Scientist: What surface does this antibody Fv cover on its target, large ribosomal subunit protein uL22c from Cryptomeria japonica?

Target: MNRASTRKIRAVAKHVRMSSNKARRVAHQLRGCTYMEALSILNWMPHRACYPILKVLRSAAANAYHNMGIDKGFLFVLMAEVNEGPIFKRFRPRARGRGYPIQKPTCHISITLEDVTDSNSIMVKK

Starting design: VH: QVQLVQSGAEVKKPGASVKVSCKAFGYTFTSYSIHWVRQAPGQGLEWVGWIYGNNGFANYAQKFQGRVTMTRDTSISTAYMELSRLRSDDTAVYYCARRYGGPIAFAIWGQGTMVTVSS VL: DIQMTQSPSSVSASVGDRVTIACRASESISSVLNWYQQRPGKAPQLLIYAASKLQSGVPSRFSGSGSGTDFTLTINSLQPEDFATYYCQQGEKFPLTFGGGTKLEIK

Predicted structure:
Amino acid sequence: MNRASTRKIRAVAKHVRMSSNKARRVAHQLRGCTYMEALSILNWMPHRACYPILKVLRSAAANAYHNMGIDKGFLFVLMAEVNEGPIFKRFRPRARGRGYPIQKPTCHISITLEDVTDSNSIMVKK
Amino acid sequence: QVQLVQSGAEVKKPGASVKVSCKAFGYTFTSYSIHWVRQAPGQGLEWVGWIYGNNGFANYAQKFQGRVTMTRDTSISTAYMELSRLRSDDTAVYYCARRYGGPIAFAIWGQGTMVTVSS
Amino acid sequence: DIQMTQSPSSVSASVGDRVTIACRASESISSVLNWYQQRPGKAPQLLIYAASKLQSGVPSRFSGSGSGTDFTLTINSLQPEDFATYYCQQGEKFPLTFGGGTKLEIK
Repeated sequence: MNRASTRKIRAVAKHVRMSSNKARRVAHQLRGCTYMEALSILNWMPHRACYPILKVLRSAAANAYHNMGIDKGFLFVLMAEVNEGPIFKRFRPRARGRGYPIQKPTCHISITLEDVTDSNSIMVKK
Repeated sequence: QVQLVQSGAEVKKPGASVKVSCKAFGYTFTSYSIHWVRQAPGQGLEWVGWIYGNNGFANYAQKFQGRVTMTRDTSISTAYMELSRLRSDDTAVYYCARRYGGPIAFAIWGQGTMVTVSS
Repeated sequence: DIQMTQSPSSVSASVGDRVTIACRASESISSVLNWYQQRPGKAPQLLIYAASKLQSGVPSRFSGSGSGTDFTLTINSLQPEDFATYYCQQGEKFPLTFGGGTKLEIK
């Protein structure tokens, strides 16, 4: 029953201090995993991006449990998106009284979990 | 239809290695993990580990850490499990299985591959 | 690791009987408990997922209940095709673990 109404839970972290490209490379790997599989991948990978993505993932699961009573064992990563955020500009001082601008990119990380407790058919994707 | 088809039975001597294949049909291989479960003759089911079709990340039960390697070839939608330094107590039927859309519940199983380890 | 203990290890019953199989987890697994049927020489088949939900195509005489640590599979009005081995499995935490199995034999 793949068209049955399923509950979706989303969490977002805004203004994460890292480039969207770095975060996106990790986030895209999580699509299609169960919550527990995604945790395993994120805890194993040695990327800086894993920590903020892990926080968003855990936040979405906590929201599912707290607000809807959905156990983490029933959660599936439906979407993991990263959007560009503002670029913060900083000034790096140098000798001789001159400095130069540096750019500090930010991004927004969004994870949507789906409750699949009531799915009773085999899903096929192309 | 969604199906997992495994390679044929193998007979090995102690100390050798075996590589079992599991070919997926009827779904997007890279969107799901493949899990491996074994069953010694007359015994229960034992989880070996899993591999994610997308990026090839694999994780193993502690008992098999260091002896098992799981890989995949996305171009032919096939997962592999290789077990090295075989012992007689590795004699078992080895299954690949895929979760359904929900919790880690195995709705789709391969037919099994008998691996016999004898001196 | 979460240990799954099934009881009984075997049961003899007649066609038409009601049979109950128990599965206990060594720690809470919420409702993330699955049941499988395995006929001799065949791969396991999923019967019940999420403790109580019937997999597509499974007859309504099968039912599951429980949460936390104690779970039950019930077969009402046994049929000849139900004589097989039954396994529970937790999906809450890696490593995934199975119960030891319950063999259901015809009396």

Colleague: It covers a helical face bearing Glu37, Ile41 and Trp44, loops around Gly32 and Phe74, and the C-terminal tail. H: and L: mark the binder's heavy and light chains, each numbered sequentially; target residues have no prefix. All structures and outcomes here are computed, so real binding may differ.

Scientist: In CDR-H2, H:Phe57 rests against Ser40, Ile41 and Trp44. Does changing H:phenylalanine 57 to valine make a worse binder?

Colleague: Yes, predicted binding is worse, so the change is dropped. Of those three, valine reaches only Ile41, and may be too short for this patch.

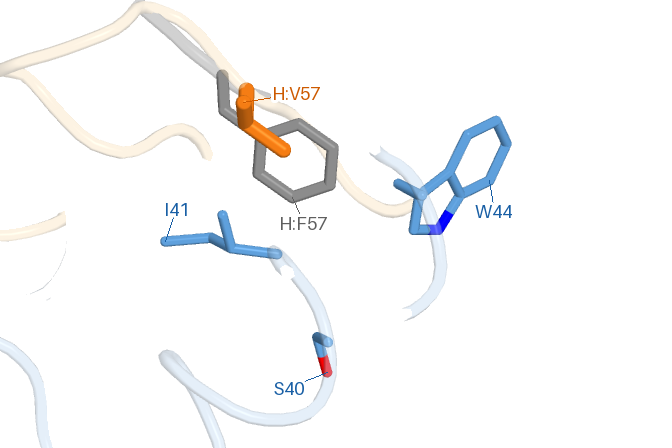
H:phenylalanine 57 to valine near Ser40, Ile41 and Trp44, with the old side chain gray, the new orange and target residues blue. Here and below, any dashes link polar atoms that lie close in one sampled model; a bond that most other predictions lack is treated as absent in the text.

Scientist: H:Tyr100 in CDR-H3 touches Asn120 and Ser121, while L:Glu92 in CDR-L3 pairs with Lys72 beside the like-charged Asp71. How do H:tyrosine 100 to lysine and L:glutamate 92 to tyrosine together affect the bound state?

Colleague: Its modelled stability is essentially unaltered, and neither is kept. The lysine forms a salt bridge with Asp118, and the tyrosine packs and hydrogen-bonds with Lys72. Trading one salt bridge for another may even out.

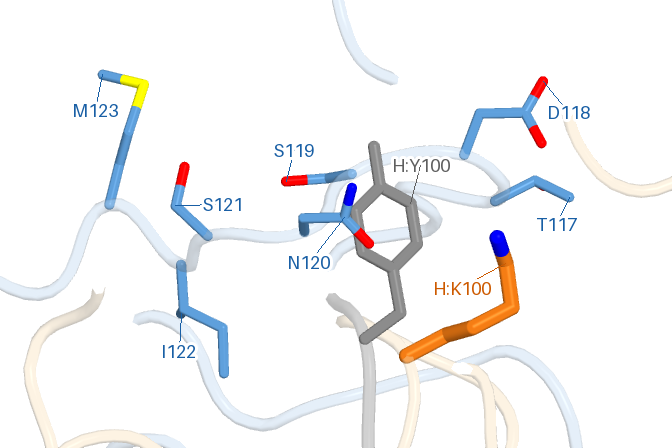
H:tyrosine 100 to lysine, with Asp118, Asn120 and Ser121.

Scientist: From those same starting contacts, tell me if H:tyrosine 100 to arginine with L:glutamate 92 to tyrosine compromises binding.

Colleague: No, predicted binding is intact but no better, so the starting design stays. Arginine hydrogen-bonds to Asn120 and the backbone from Thr117 to Ser119, and tyrosine again meets Lys72. Bonds to an exposed tail may earn little, since water competes for them.

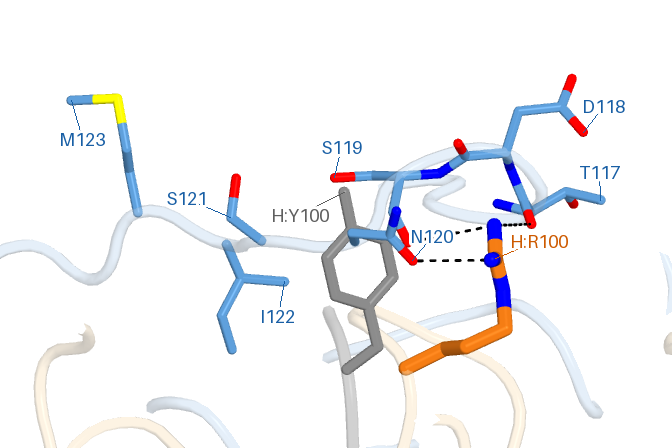
H:tyrosine 100 to arginine, with Thr117 through Met123.

Scientist: H:Trp50 in CDR-H2 lies against Glu37 and Ile41, and L:Ser31 in CDR-L1 against Phe74. Would H:tryptophan 50 to tyrosine plus L:serine 31 to isoleucine help or hurt?

Colleague: Hurt, and badly, in the prediction, so both are discarded. This mutant cannot be placed reliably on the target. Losing the broad tryptophan ring is a plausible cause, but the changes cannot be separated.

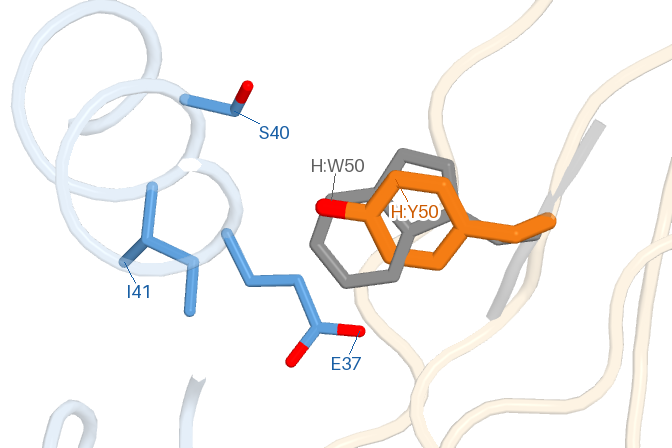
H:tryptophan 50 to tyrosine, with Glu37, Ser40 and Ile41.

Scientist: A labmate thinks H:phenylalanine 57 to leucine weakens binding, given the ring's contacts with Ser40, Ile41 and Trp44. Is that true?

Colleague: No, computed binding is comparable, though phenylalanine stays. Like valine, leucine retains only Ile41, so those contacts don't explain the difference. Its greater hydrophobic bulk may matter.

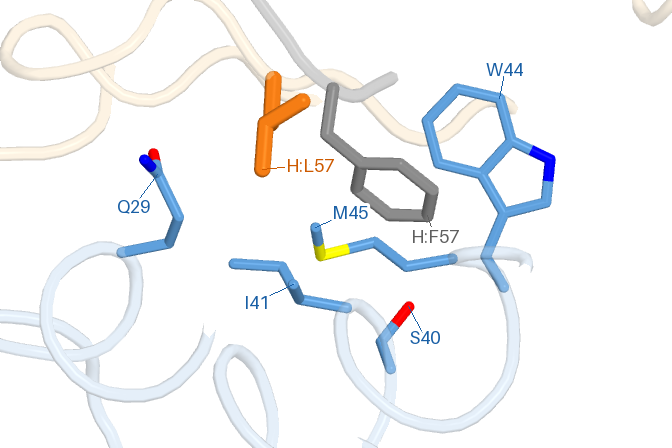
H:phenylalanine 57 to leucine, with Ser40, Ile41 and Trp44.

Scientist: H:Ser33 in CDR-H1 hydrogen-bonds to Glu37, and L:Val32 sits against Gly73 and Phe74. Is binding worse after H:serine 33 to tyrosine and L:valine 32 to methionine?

Colleague: Yes, it is predicted to be far worse, and neither is kept. No trustworthy bound arrangement emerges. Both side chains grow, so either might crowd a snug site.

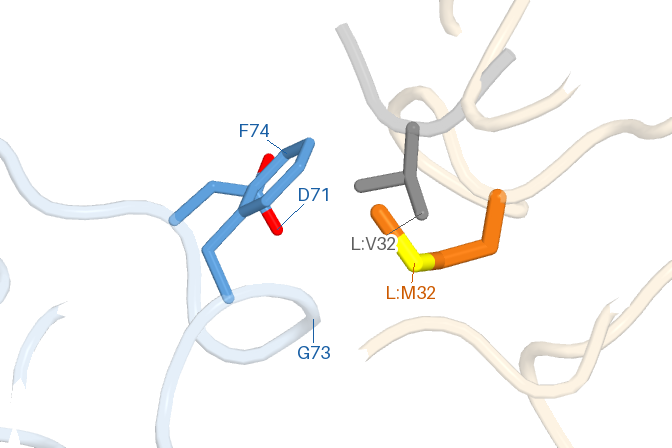
L:valine 32 to methionine, with Asp71, Gly73 and Phe74.

Scientist: H:Pro103 in CDR-H3 touches Phe74. What does H:proline 103 to threonine do to the bound state?

Colleague: It is about as stable in the model, so proline stays. Threonine also touches Phe74, suggesting that this contact doesn't need proline's ring.

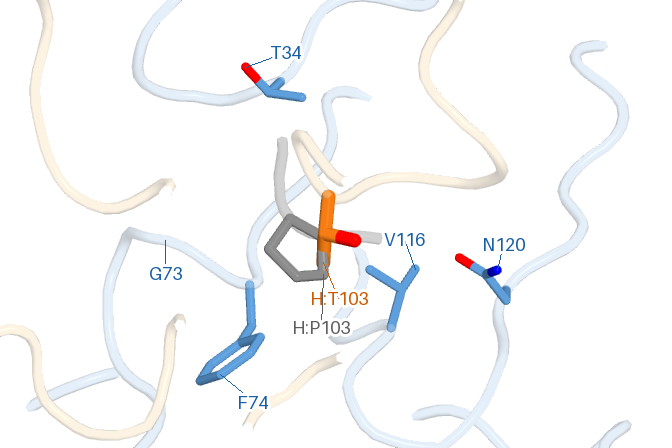
H:proline 103 to threonine, with Phe74 and Val116.

Scientist: Nearby, H:Gly101 only grazes Phe76 and Val116. Tell me if H:glycine 101 to tyrosine compromises binding.

Colleague: It doesn't; it strengthens predicted binding, making this the best design so far. Tyrosine lies against Phe76, Val116 and Lys125 and hydrogen-bonds to Glu114. Its ring probably covers hydrophobic surface that glycine leaves open.

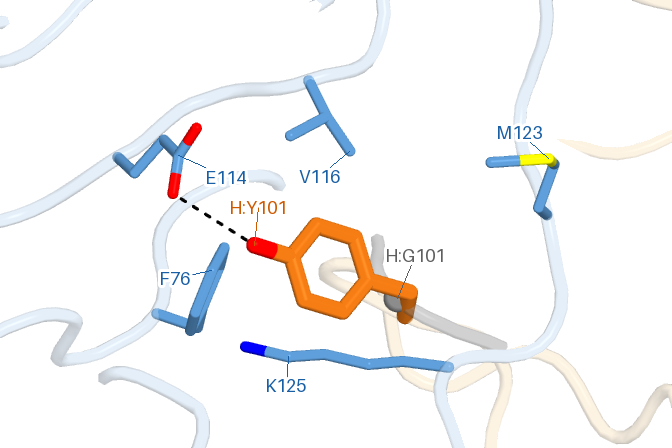
H:glycine 101 to tyrosine, with Phe76, Glu114, Val116 and Lys125.

Scientist: In that design, H:Ile104 contacts Thr34 and L:Ser31 contacts Phe74. Would H:isoleucine 104 to leucine with L:serine 31 to arginine help or hurt?

Colleague: Neither, really, by the prediction, so both are set aside. Leucine touches Thr34 and Glu37, while arginine keeps Phe74. The new charge finds no partner, which may limit its value.

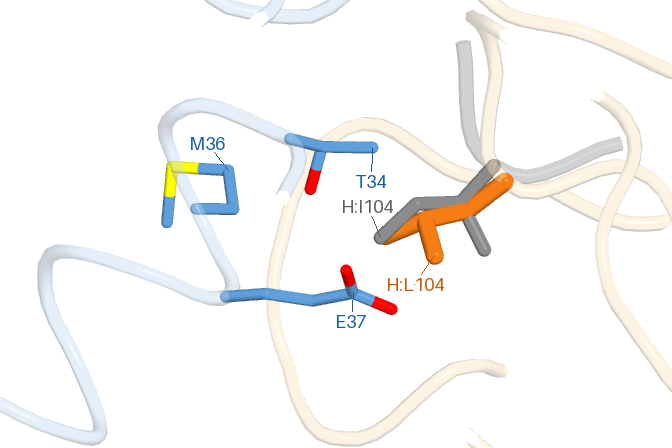
H:isoleucine 104 to leucine, with Thr34, Met36 and Glu37.

Scientist: H:Pro103 now touches Thr117, and L:Glu92 still pairs with Lys72 near Asp71. My labmate expects poorer binding from H:proline 103 to leucine with L:glutamate 92 to tyrosine. Do you agree?

Colleague: No, modelled binding is stronger, and both join the best design so far. Leucine meets Phe74, while tyrosine lies along Asp71, Lys72 and Gly73 and hydrogen-bonds to Asp71. Added packing and relief of charge repulsion may both contribute. The earlier mutants with this tyrosine show no net gain, so it cannot take sole credit.

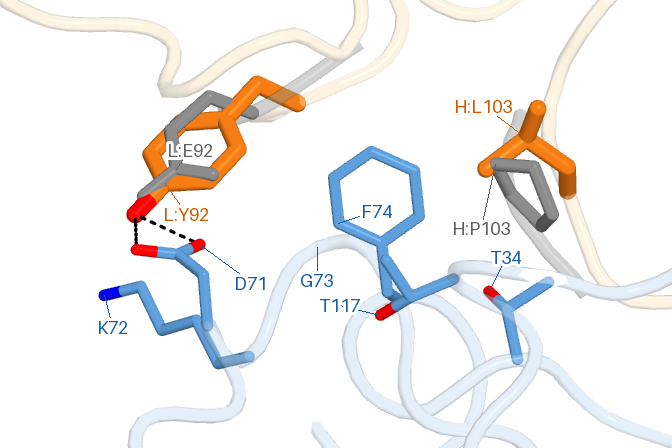
L:glutamate 92 to tyrosine and H:proline 103 to leucine, with Asp71 through Phe74 and Thr117.

Scientist: L:Ser31 still touches Phe74. Does L:serine 31 to arginine alone make a worse binder than the best design so far?

Colleague: No, it is expected to bind about the same, and serine stays. Arginine also touches Phe74, apparently gaining nothing from its length.

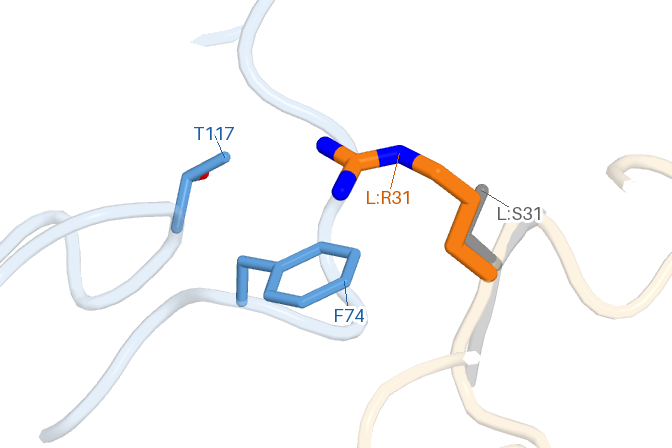
L:serine 31 to arginine, with Phe74 and Thr117.

Scientist: L:Lys93 in CDR-L3 just brushes Met36. How would you characterise the bound state after L:lysine 93 to isoleucine?

Colleague: Much the same, as computed, so lysine stays. Isoleucine hardly reaches Met36 either, probably leaving its hydrophobic surface unused.

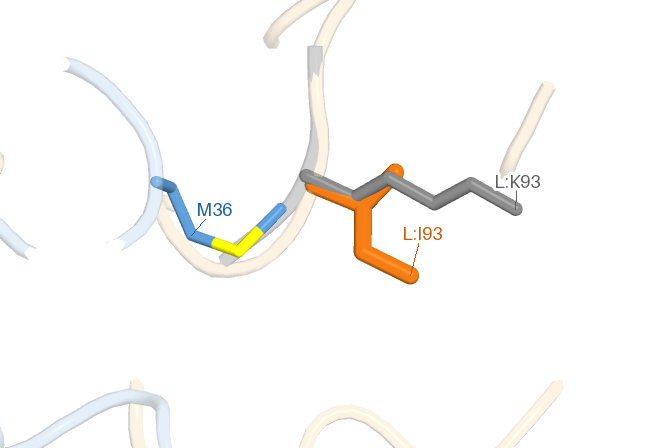
L:lysine 93 to isoleucine, with Met36.

Scientist: In CDR-H2, H:Tyr52 touches Cys33 and hydrogen-bonds to the Arg31 backbone, while H:Asn54 has no lasting contact. Tell me if H:tyrosine 52 to asparagine with H:asparagine 54 to lysine compromises binding.

Colleague: No, predicted binding holds level, and neither is adopted. The new asparagine only skims Cys33 and Ile41, but lysine takes over the bond to Arg31, perhaps compensating.

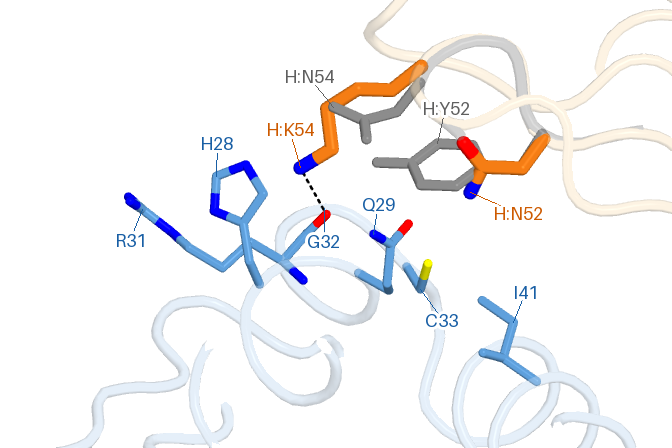
H:tyrosine 52 to asparagine and H:asparagine 54 to lysine, with Arg31, Cys33 and Ile41.

Scientist: H:Asn55 packs and hydrogen-bonds with Gln29, beside the unengaged H:Asn54. Would H:asparagine 54 to lysine with H:asparagine 55 to serine help or hurt?

Colleague: Neither, in the model, so both asparagines remain. Serine touches Gln29 without the hydrogen bonds, and lysine meets His28 but approaches the positive Arg31. Small gains and losses may cancel.

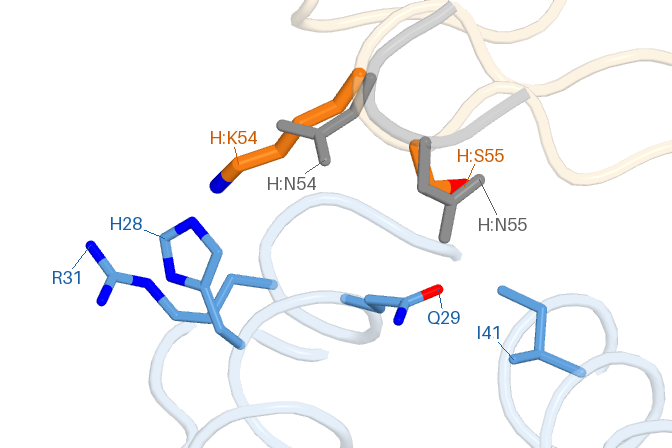
H:asparagine 55 to serine and H:asparagine 54 to lysine, with His28, Gln29 and Arg31.

Scientist: Take H:asparagine 55 to serine with L:serine 31 to arginine, where the old residues contact Gln29 and Phe74 respectively. Is binding poorer, as my labmate suspects?

Colleague: No, predicted binding is comparable, and neither is carried forward. Each still touches its partner, and the lost hydrogen bonds to Gln29 again seem dispensable.

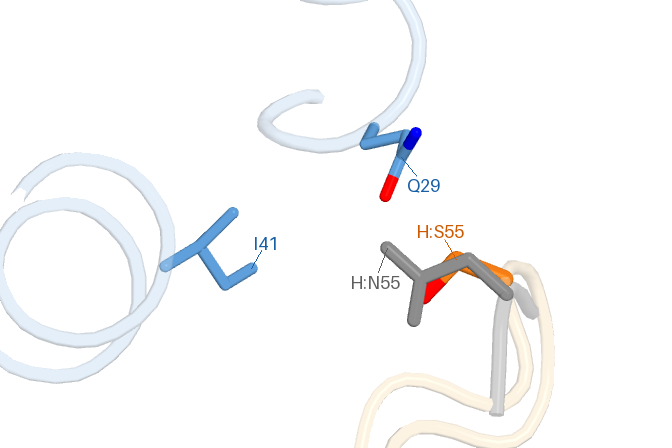
H:asparagine 55 to serine, with Gln29 and Ile41.

Scientist: L:Ser30 touches Asp71, and L:Tyr92 covers Asp71 through Gly73. Is the binder worse after L:serine 30 to histidine and L:tyrosine 92 to lysine?

Colleague: Yes, computed binding is worse, so both are dropped. Histidine still touches Asp71, and lysine forms a salt bridge with it but loses the ring's packing. That coverage may matter more than a charge pair, though histidine could share the blame.

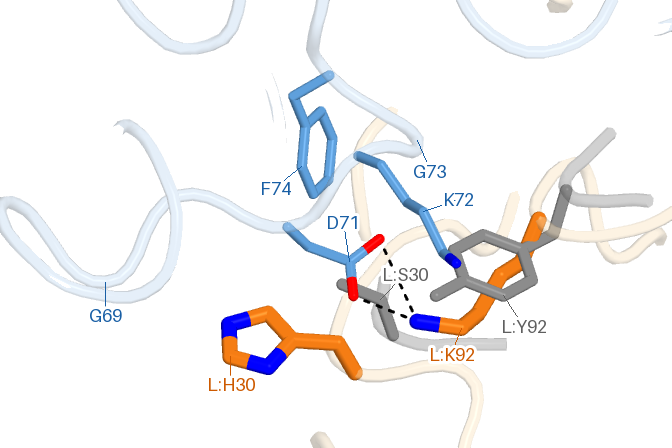
L:tyrosine 92 to lysine and L:serine 30 to histidine, with Asp71, Lys72 and Gly73.

Scientist: H:Asn54 lacks a steady partner, and H:Ile104 now only grazes Thr34 and Glu37. How do H:asparagine 54 to lysine and H:isoleucine 104 to leucine affect the bound state?

Colleague: It is slightly stabilised in the prediction, and both are kept. Lysine rests against Gln29 and leucine against Glu37, suggesting a closer fit. Neither brings a gain in its earlier pairings, so the credit is uncertain.

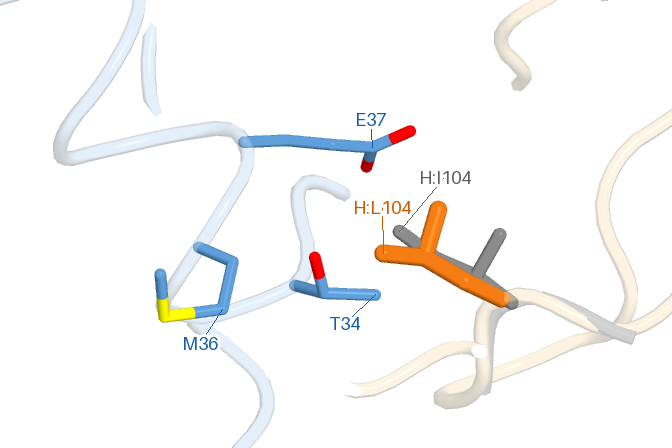
H:isoleucine 104 to leucine, beside Thr34, Met36 and Glu37.

Scientist: Which design is best overall?

Colleague: The one carrying H:Lys54, H:Tyr101, H:Leu103, H:Leu104 and L:Tyr92. It is predicted to bind far better than the start, with a confidently modelled interface.

Its sequence: VH: QVQLVQSGAEVKKPGASVKVSCKAFGYTFTSYSIHWVRQAPGQGLEWVGWIYGKNGFANYAQKFQGRVTMTRDTSISTAYMELSRLRSDDTAVYYCARRYYGLLAFAIWGQGTMVTVSS VL: DIQMTQSPSSVSASVGDRVTIACRASESISSVLNWYQQRPGKAPQLLIYAASKLQSGVPSRFSGSGSGTDFTLTINSLQPEDFATYYCQQGYKFPLTFGGGTKLEIK

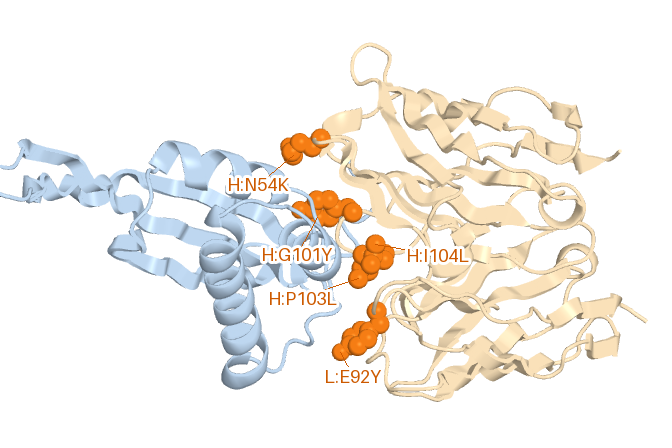
The whole final complex, with the target pale blue, the binder pale orange and side chains that differ from the start as orange spheres.

Scientist: So what does this target want from a binder?

Colleague: The predictions favor aromatic and hydrophobic coverage from Asp71 to Phe76. The clearest case is H:Tyr101 on Phe76; its bond to Glu114 disappears in several mutants without evident cost. H:Leu103 on Phe74 and L:Tyr92 along the adjoining loop are favored as a pair, as are H:Lys54 and H:Leu104, more weakly.

On the helical face, the favored design surrounds Glu37 with a hydrogen bond from H:Ser33, a salt bridge from H:Arg99 and the ring of H:Trp50. Beside Ile41, H:Phe57 can give way to leucine, but valine is disfavored.

Extra charges or hydrogen bonds at the edges bring little predicted benefit. On the evidence of paired changes, the predictions argue against enlarging H:Ser33 and L:Val32 together, replacing H:Trp50 with tyrosine alongside isoleucine at L:31, and trading L:Tyr92 for lysine alongside histidine at L:30.